Varying a nanobody against a CdiI immunity protein

A phenylalanine sits on a loop of the target, a CdiI immunity protein domain-containing protein from Enterobacterales. It shares the binding site with three consecutive acidic residues and several strands bearing polar and hydrophobic side chains.

Target sequence: MKTNYCILGNNYHIENVENIYDEISALDFNKTELEEVTRLDEDLFQLALNDGVVVDIGWYPSFEEGGEFIIQMIQNSDWDHPIIKISSGWDKNELIEKLNIVLEQLPFCLKS

Starting nanobody: EVQLLESGGGEVQPGGSLRLSCAASGFTFSDYKMSWYRQAPGKQREWVSTINTHGATAYAESVKGRFTISRDNAKNTLYLQMSSLRAEDTAVYYCAAGPVERAVYRLGLYDNPVYWGQGTLVTVKP

Backbone model:
Amino acid sequence: MKTNYCILGNNYHIENVENIYDEISALDFNKTELEEVTRLDEDLFQLALNDGVVVDIGWYPSFEEGGEFIIQMIQNSDWDHPIIKISSGWDKNELIEKLNIVLEQLPFCLKS
Amino acid sequence: EVQLLESGGGEVQPGGSLRLSCAASGFTFSDYKMSWYRQAPGKQREWVSTINTHGATAYAESVKGRFTISRDNAKNTLYLQMSSLRAEDTAVYYCAAGPVERAVYRLGLYDNPVYWGQGTLVTVKP
């Protein structure tokens, strides 16, 4: 079972992963929001665990500059009541920092 | 079983208009991000436009302001309204379905494939 994941250039040890979808690591943060805007959609990243926890990242509003990343932790498909919901601007270091805050809440997740 | 069938292509004079359609079957159309791509002879396939499941749209810079993507979820149909057509718009246009925007976990999918139509030819003549 895979437990090592590279996300936004950082390596993580995460156990009990059911599935991962990662289009956010391919973004070029050296470009402006406008230059990347056609890639900035609501479903950029999703980490699903075997216990029904999901960590999701999307950009809102879709395909618009001046938006933001929204990072959410969801339990049992309850998107109306996320456990955690925080935001990040267009900055790779801020996004990594905010993602790490959320990932630290997962059991058996270690940043290397 | 997934089918995407493009139609509406043809010959048109510069400055003219065409409306492309893509009829979809074999999947839950409303769950899929839908896109148009095109491929001119001897060129790589290039992205043209995308519409997500909430109706938000994005366009390649080369077509922005001239092309309009839309969808009708009741008819399982994707559209591309093309206007102010130019010679460089000559290409085979492809409908693409996916990737699925909703959580793969909720839909039970572990892959997130893109499905392609067969294409429809648009020719802009002098």

All structures and outcomes here came from computation, and no affinity was measured. Residues are numbered sequentially along each chain, without an antibody numbering scheme. Each design was compared with its parent, the best design up to that point.

The first design, E101T, ranked higher and became the parent. Glu101, in the nanobody's CDR3 loop, had placed a negative charge near the target's Asp41 and Asp43. Threonine still rested against Asp43 but was neutral, which probably relieved the repulsion.

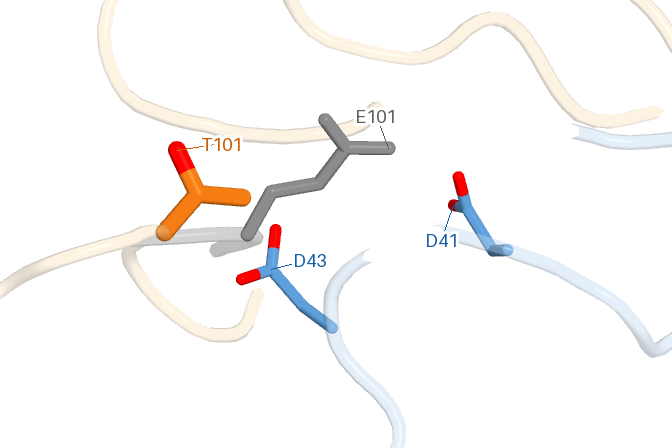
E101T beside Asp41 and Asp43, with the old side chain gray, the new one orange and target residues blue. Only one of the repeated predictions is pictured each time, with dashes for its possible hydrogen bonds; only those that persist from model to model count as bonds in the text.

With K33F, predicted affinity fell sharply. Lys33 in CDR1 had formed a salt bridge with the target's Asp41, and the variant had no reliable binding pose. An aromatic ring cannot replace that pairing of charges.

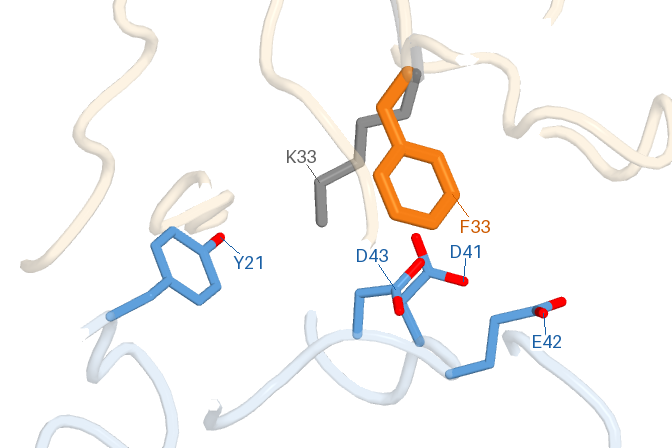
K33F laid onto the parent's pose, near target Tyr21, Asp41, Glu42 and Asp43.

R102L ranked about level with the parent and was not kept. Arg102 in CDR3 had hydrogen-bonded to the target's Tyr60 and leaned on Trp79. Leucine instead met Tyr21, Asp43 and Gln46, bonding to the last two through its backbone. Elsewhere, the binder's Leu109 gained a backbone bond to target Asn19, while Thr101 lost its packing against Asp43. The gains and losses apparently canceled.

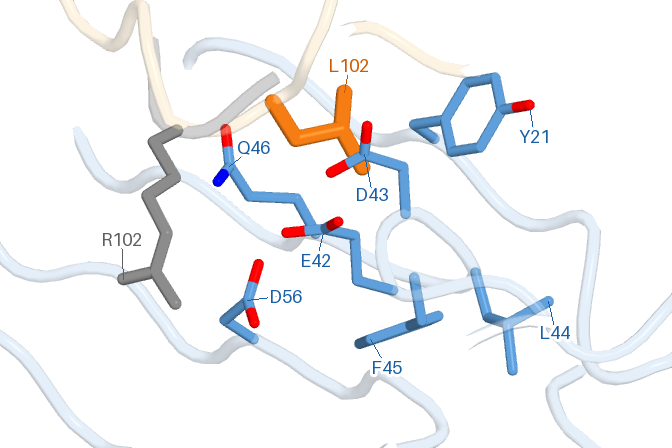
R102L among target residues including Tyr21, Asp43 and Gln46.

N52Y was predicted to bind far worse. Asn52 in CDR2 had made hydrogen bonds to the target's Asp41 and Ser62 while touching Phe63. Tyrosine gave no dependable pose, perhaps because it was too large to bridge those two loops.

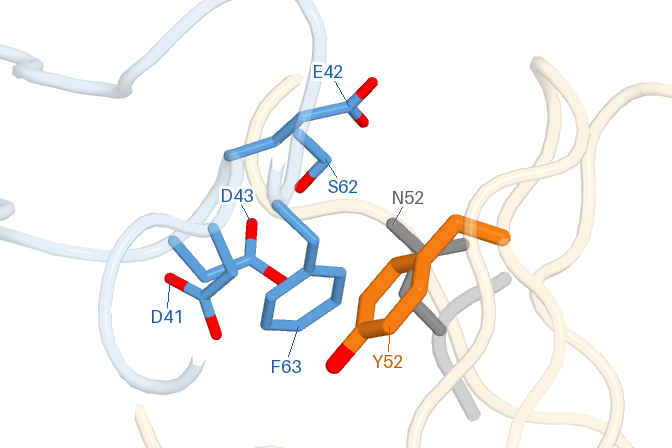
N52Y with target Asp41, Glu42, Asp43, Ser62 and Phe63.

N52H also ranked far lower, and its placement on the target was uncertain. Histidine can donate and accept hydrogen bonds, but its ring presumably could not reproduce the geometry of asparagine's amide.

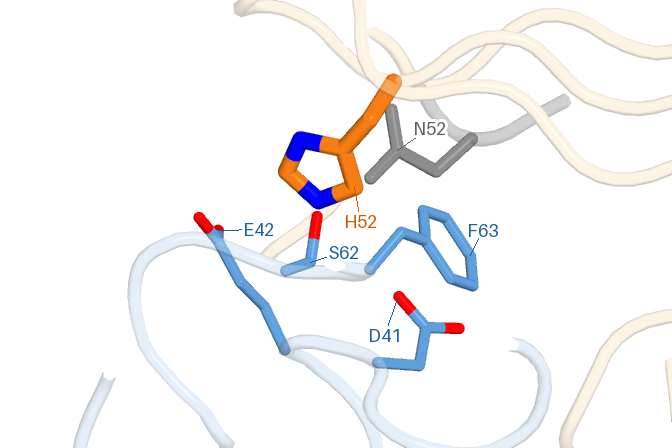
N52H with target Asp41, Glu42, Ser62 and Phe63.

R102V brought a steep fall in predicted affinity. Arginine's contacts with target Tyr60 and Trp79 were given up, and no convincing arrangement replaced them. Since leucine had been tolerated, lost charge alone was an unlikely explanation.

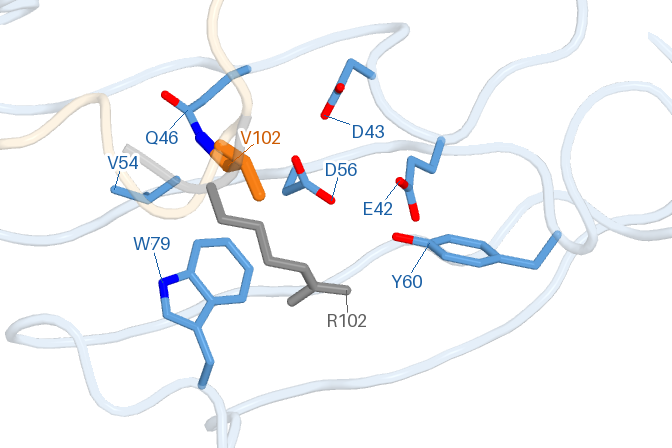
R102V near target residues including Asp43, Tyr60 and Trp79.

R102T likewise ranked far below the parent, without a settled pose. Threonine and valine both branch right beside the backbone, unlike arginine and leucine, so they may have disfavored the shape this loop needed.

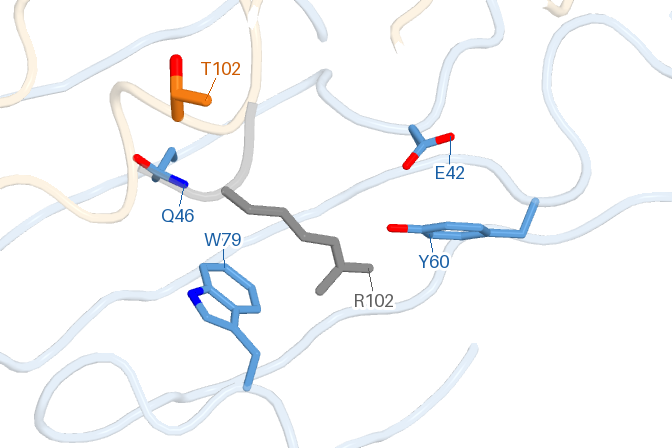
R102T laid onto the parent's pose, with target Glu42, Gln46, Tyr60 and Trp79.

For A58K, predicted binding was much worse. Ala58 in CDR2 had nestled against the target's Thr38 and Phe63, whereas the variant could not be placed with confidence. A long, charged chain may have fitted poorly where a methyl group sufficed.

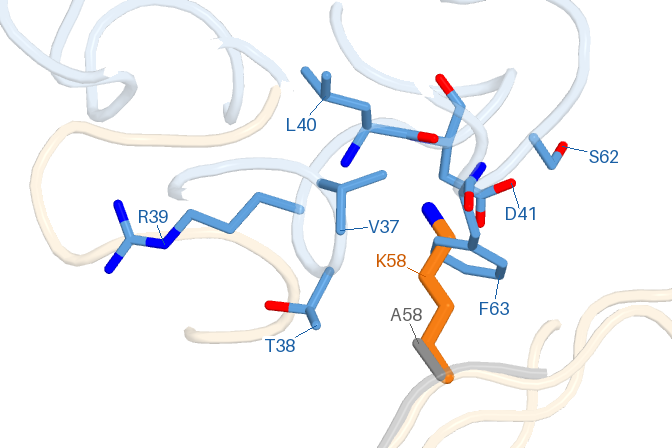
A58K laid onto the parent's pose, near target residues including Thr38 and Phe63.

V104L raised predicted affinity and was carried forward. Val104 in CDR3 had made no consistent contact, but the longer leucine reached the target's Tyr21 and Gln46. The binder's Tyr105 also gained a backbone bond to Gln46, and its Tyr110 settled against target Asn19 and Ile20, although Arg102 lost its bond to Tyr60. The extra reach seemed to seat the loop more fully on the strands.

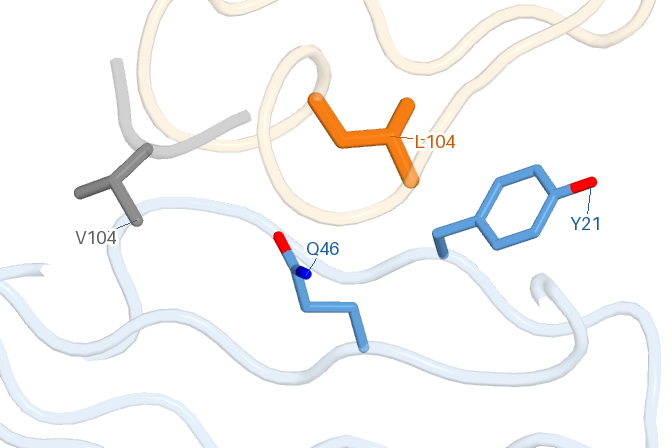
V104L with target Tyr21 and Gln46, the parent laid onto the new pose.

N52T ranked far lower than this new parent. Threonine touched the target's Phe63, as did the binder's Thr50, but the hydrogen bonds to target Asp41 and Ser62 disappeared, and Tyr110 left target Ile20. Added packing was apparently a poor exchange for asparagine's polar contacts.

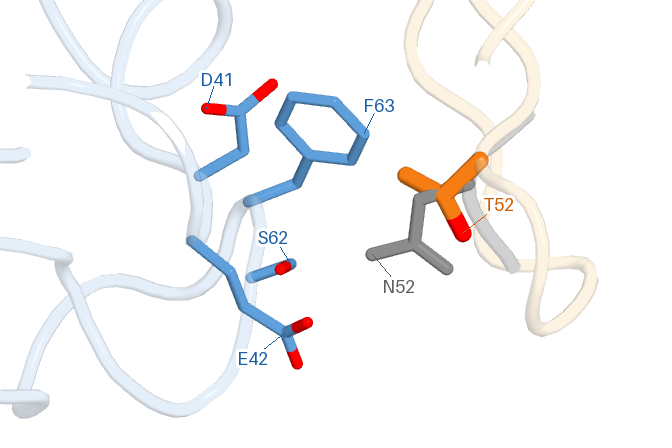
N52T beside target Asp41, Glu42, Ser62 and Phe63.

A58K+T101F+N112R was predicted to bind much worse. Lys58 kept alanine's partners and bonded to the backbone of target Thr38. Phe101 spread across target Tyr21 and Asp43 through Gln46 but lost a backbone bond to Asp43. Arg112 traded a hydrogen bond with Tyr21 for salt bridges to target Glu23 and Asp43. CDR2 also gained contacts with target Glu42, while the binder's Pro99 lost Tyr21 and its Leu104 and Tyr105 lost Gln46. These mixed changes did not readily explain so large a fall, and no single edit could be blamed.

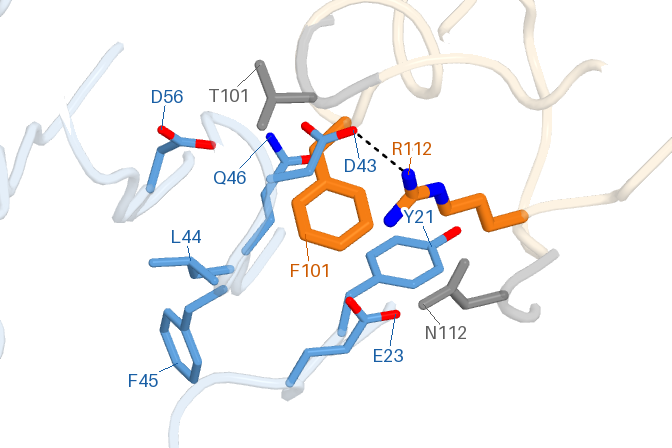
T101F+N112R with target residues including Tyr21, Glu23, Asp43 and Gln46.

Predicted affinity dropped steeply with K33E. The edit replaced the salt bridge to target Asp41 with a likely repulsion, and no trustworthy pose emerged. Together with K33F, it suggested that this position needed its positive charge.

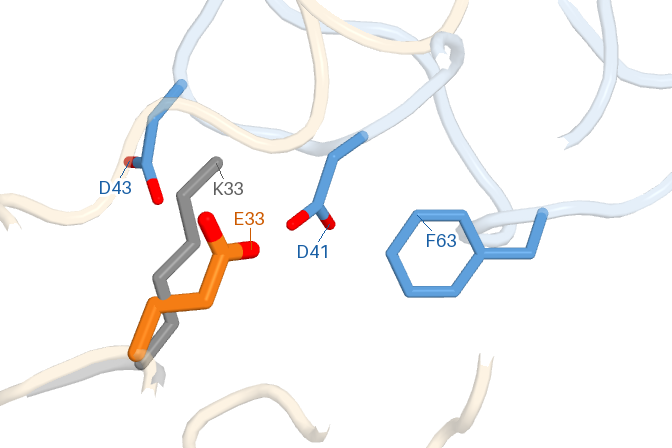
K33E laid onto the parent's pose, near target Asp41, Asp43 and Phe63.

G98I+V100S+Y105F ranked far higher and became the parent. Ile98 only grazed the target's Tyr21, and Ser100, like valine before it, just brushed Asp43. Phe105 lost tyrosine's backbone bond to target Gln46 but lay against Gly52 as well as Ala48 and Val54, a nonpolar patch plausibly suited to a ring without a hydroxyl. The binder's Asn112 gained hydrogen bonds to target Asn19 and the Ile20 backbone, and Tyr110 exchanged Ile20 for Glu18. Packing of Pro99 on Tyr21 and of Leu104 on Gln46 was lost. CDR3 appeared to have resettled, and the credit belonged to the three edits as a group.

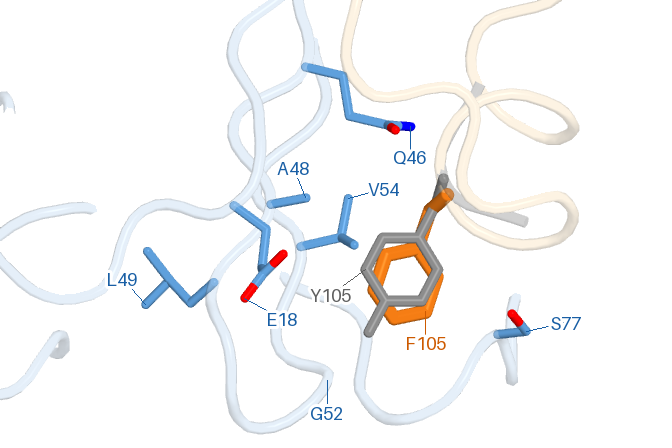
Y105F with target residues including Gln46, Ala48, Gly52 and Val54.

T101F on its own was predicted to bind far worse. In this parent, Thr101 hydrogen-bonded to target Asp43 and Asp56 through its hydroxyl, and to Asp43 and Gln46 through its backbone. Phenylalanine added contact with target Leu44 and Phe45 but, of those bonds, kept only the backbone one to Asp43. The binder's Asn112 also lost its bond to Ile20. This acidic spot seemed to favor a small hydrogen-bond donor over a broad hydrophobic surface.

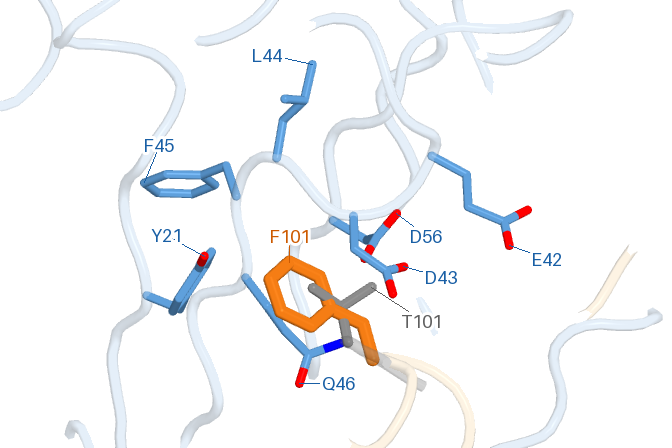
T101F among target residues including Asp43, Leu44, Phe45, Gln46 and Asp56.

H54R+L109N+Y110H ranked much lower. Arg54 turned histidine's hydrogen bond with target Glu42 into a salt bridge, and Asn109, like leucine, hardly met target Asn19. His110 gave up tyrosine's packing against target Glu18 and only skimmed Asn19, to which the binder's Asn112 no longer bonded. The losses along that strand may have outweighed the new charge pair, though the edits were not tested separately.

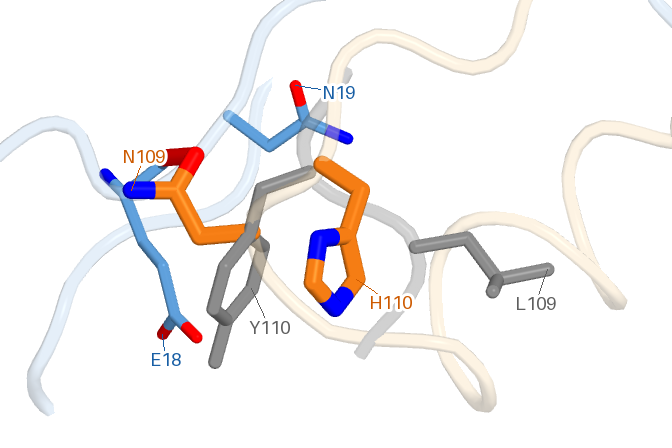
L109N+Y110H beside target Glu18 and Asn19.

With A58H+T101N+R102M, predicted affinity fell a long way. The edits enlarged the alanine beside target Thr38 and Phe63, removed the hydroxyl bonded to Asp43 and Asp56, and replaced the arginine resting on Trp79. With no credible pose, their separate effects remained unclear.

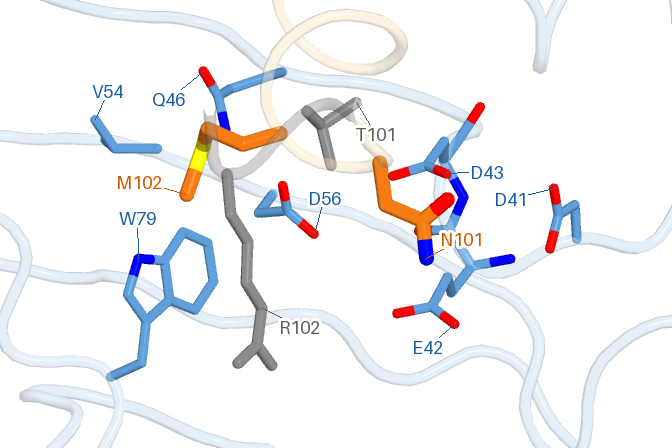
T101N+R102M laid onto the parent's pose, near target residues including Asp43, Asp56 and Trp79.

The best design overall carried G98I+V100S+E101T+V104L+Y105F, all in CDR3. It ranked far above the start, and its interface was predicted with confidence.

Final nanobody: EVQLLESGGGEVQPGGSLRLSCAASGFTFSDYKMSWYRQAPGKQREWVSTINTHGATAYAESVKGRFTISRDNAKNTLYLQMSSLRAEDTAVYYCAAIPSTRALFRLGLYDNPVYWGQGTLVTVKP

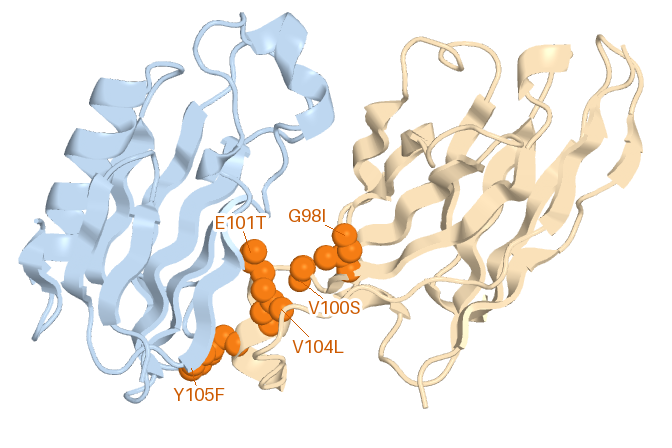
The final complex, with the target pale blue, the binder pale orange and side chains that differ from the start as orange spheres.

Around the target's acidic loop, the predictions favored specific polar partners on the binder: Lys33 pairing with Asp41, Asn52 bonding to Asp41, Glu42 and Ser62, His54 bonding to Glu42, and a small, neutral Thr101 linking Asp43 and Asp56. Beside these, the binder's Trp47 and compact Ala56 and Ala58 covered target Thr38 and Phe63, while position 102 accepted arginine or leucine.

Along the strands, they favored hydrophobic reach, with Leu104 on target Tyr21 and, as part of a combined change, Phe105 on the Ala48, Gly52 and Val54 patch. The binder's aromatic Tyr110 and polar Asn112 held the stretch from target Glu18 to Tyr21. The predictions argued against losing the positive charge at 33, replacing Asn52, putting lysine at 58, using an acid or a large ring at 101, and branching next to the backbone at 102. Extra packing or salt bridges were no assurance of better predicted binding when existing hydrogen bonds were lost.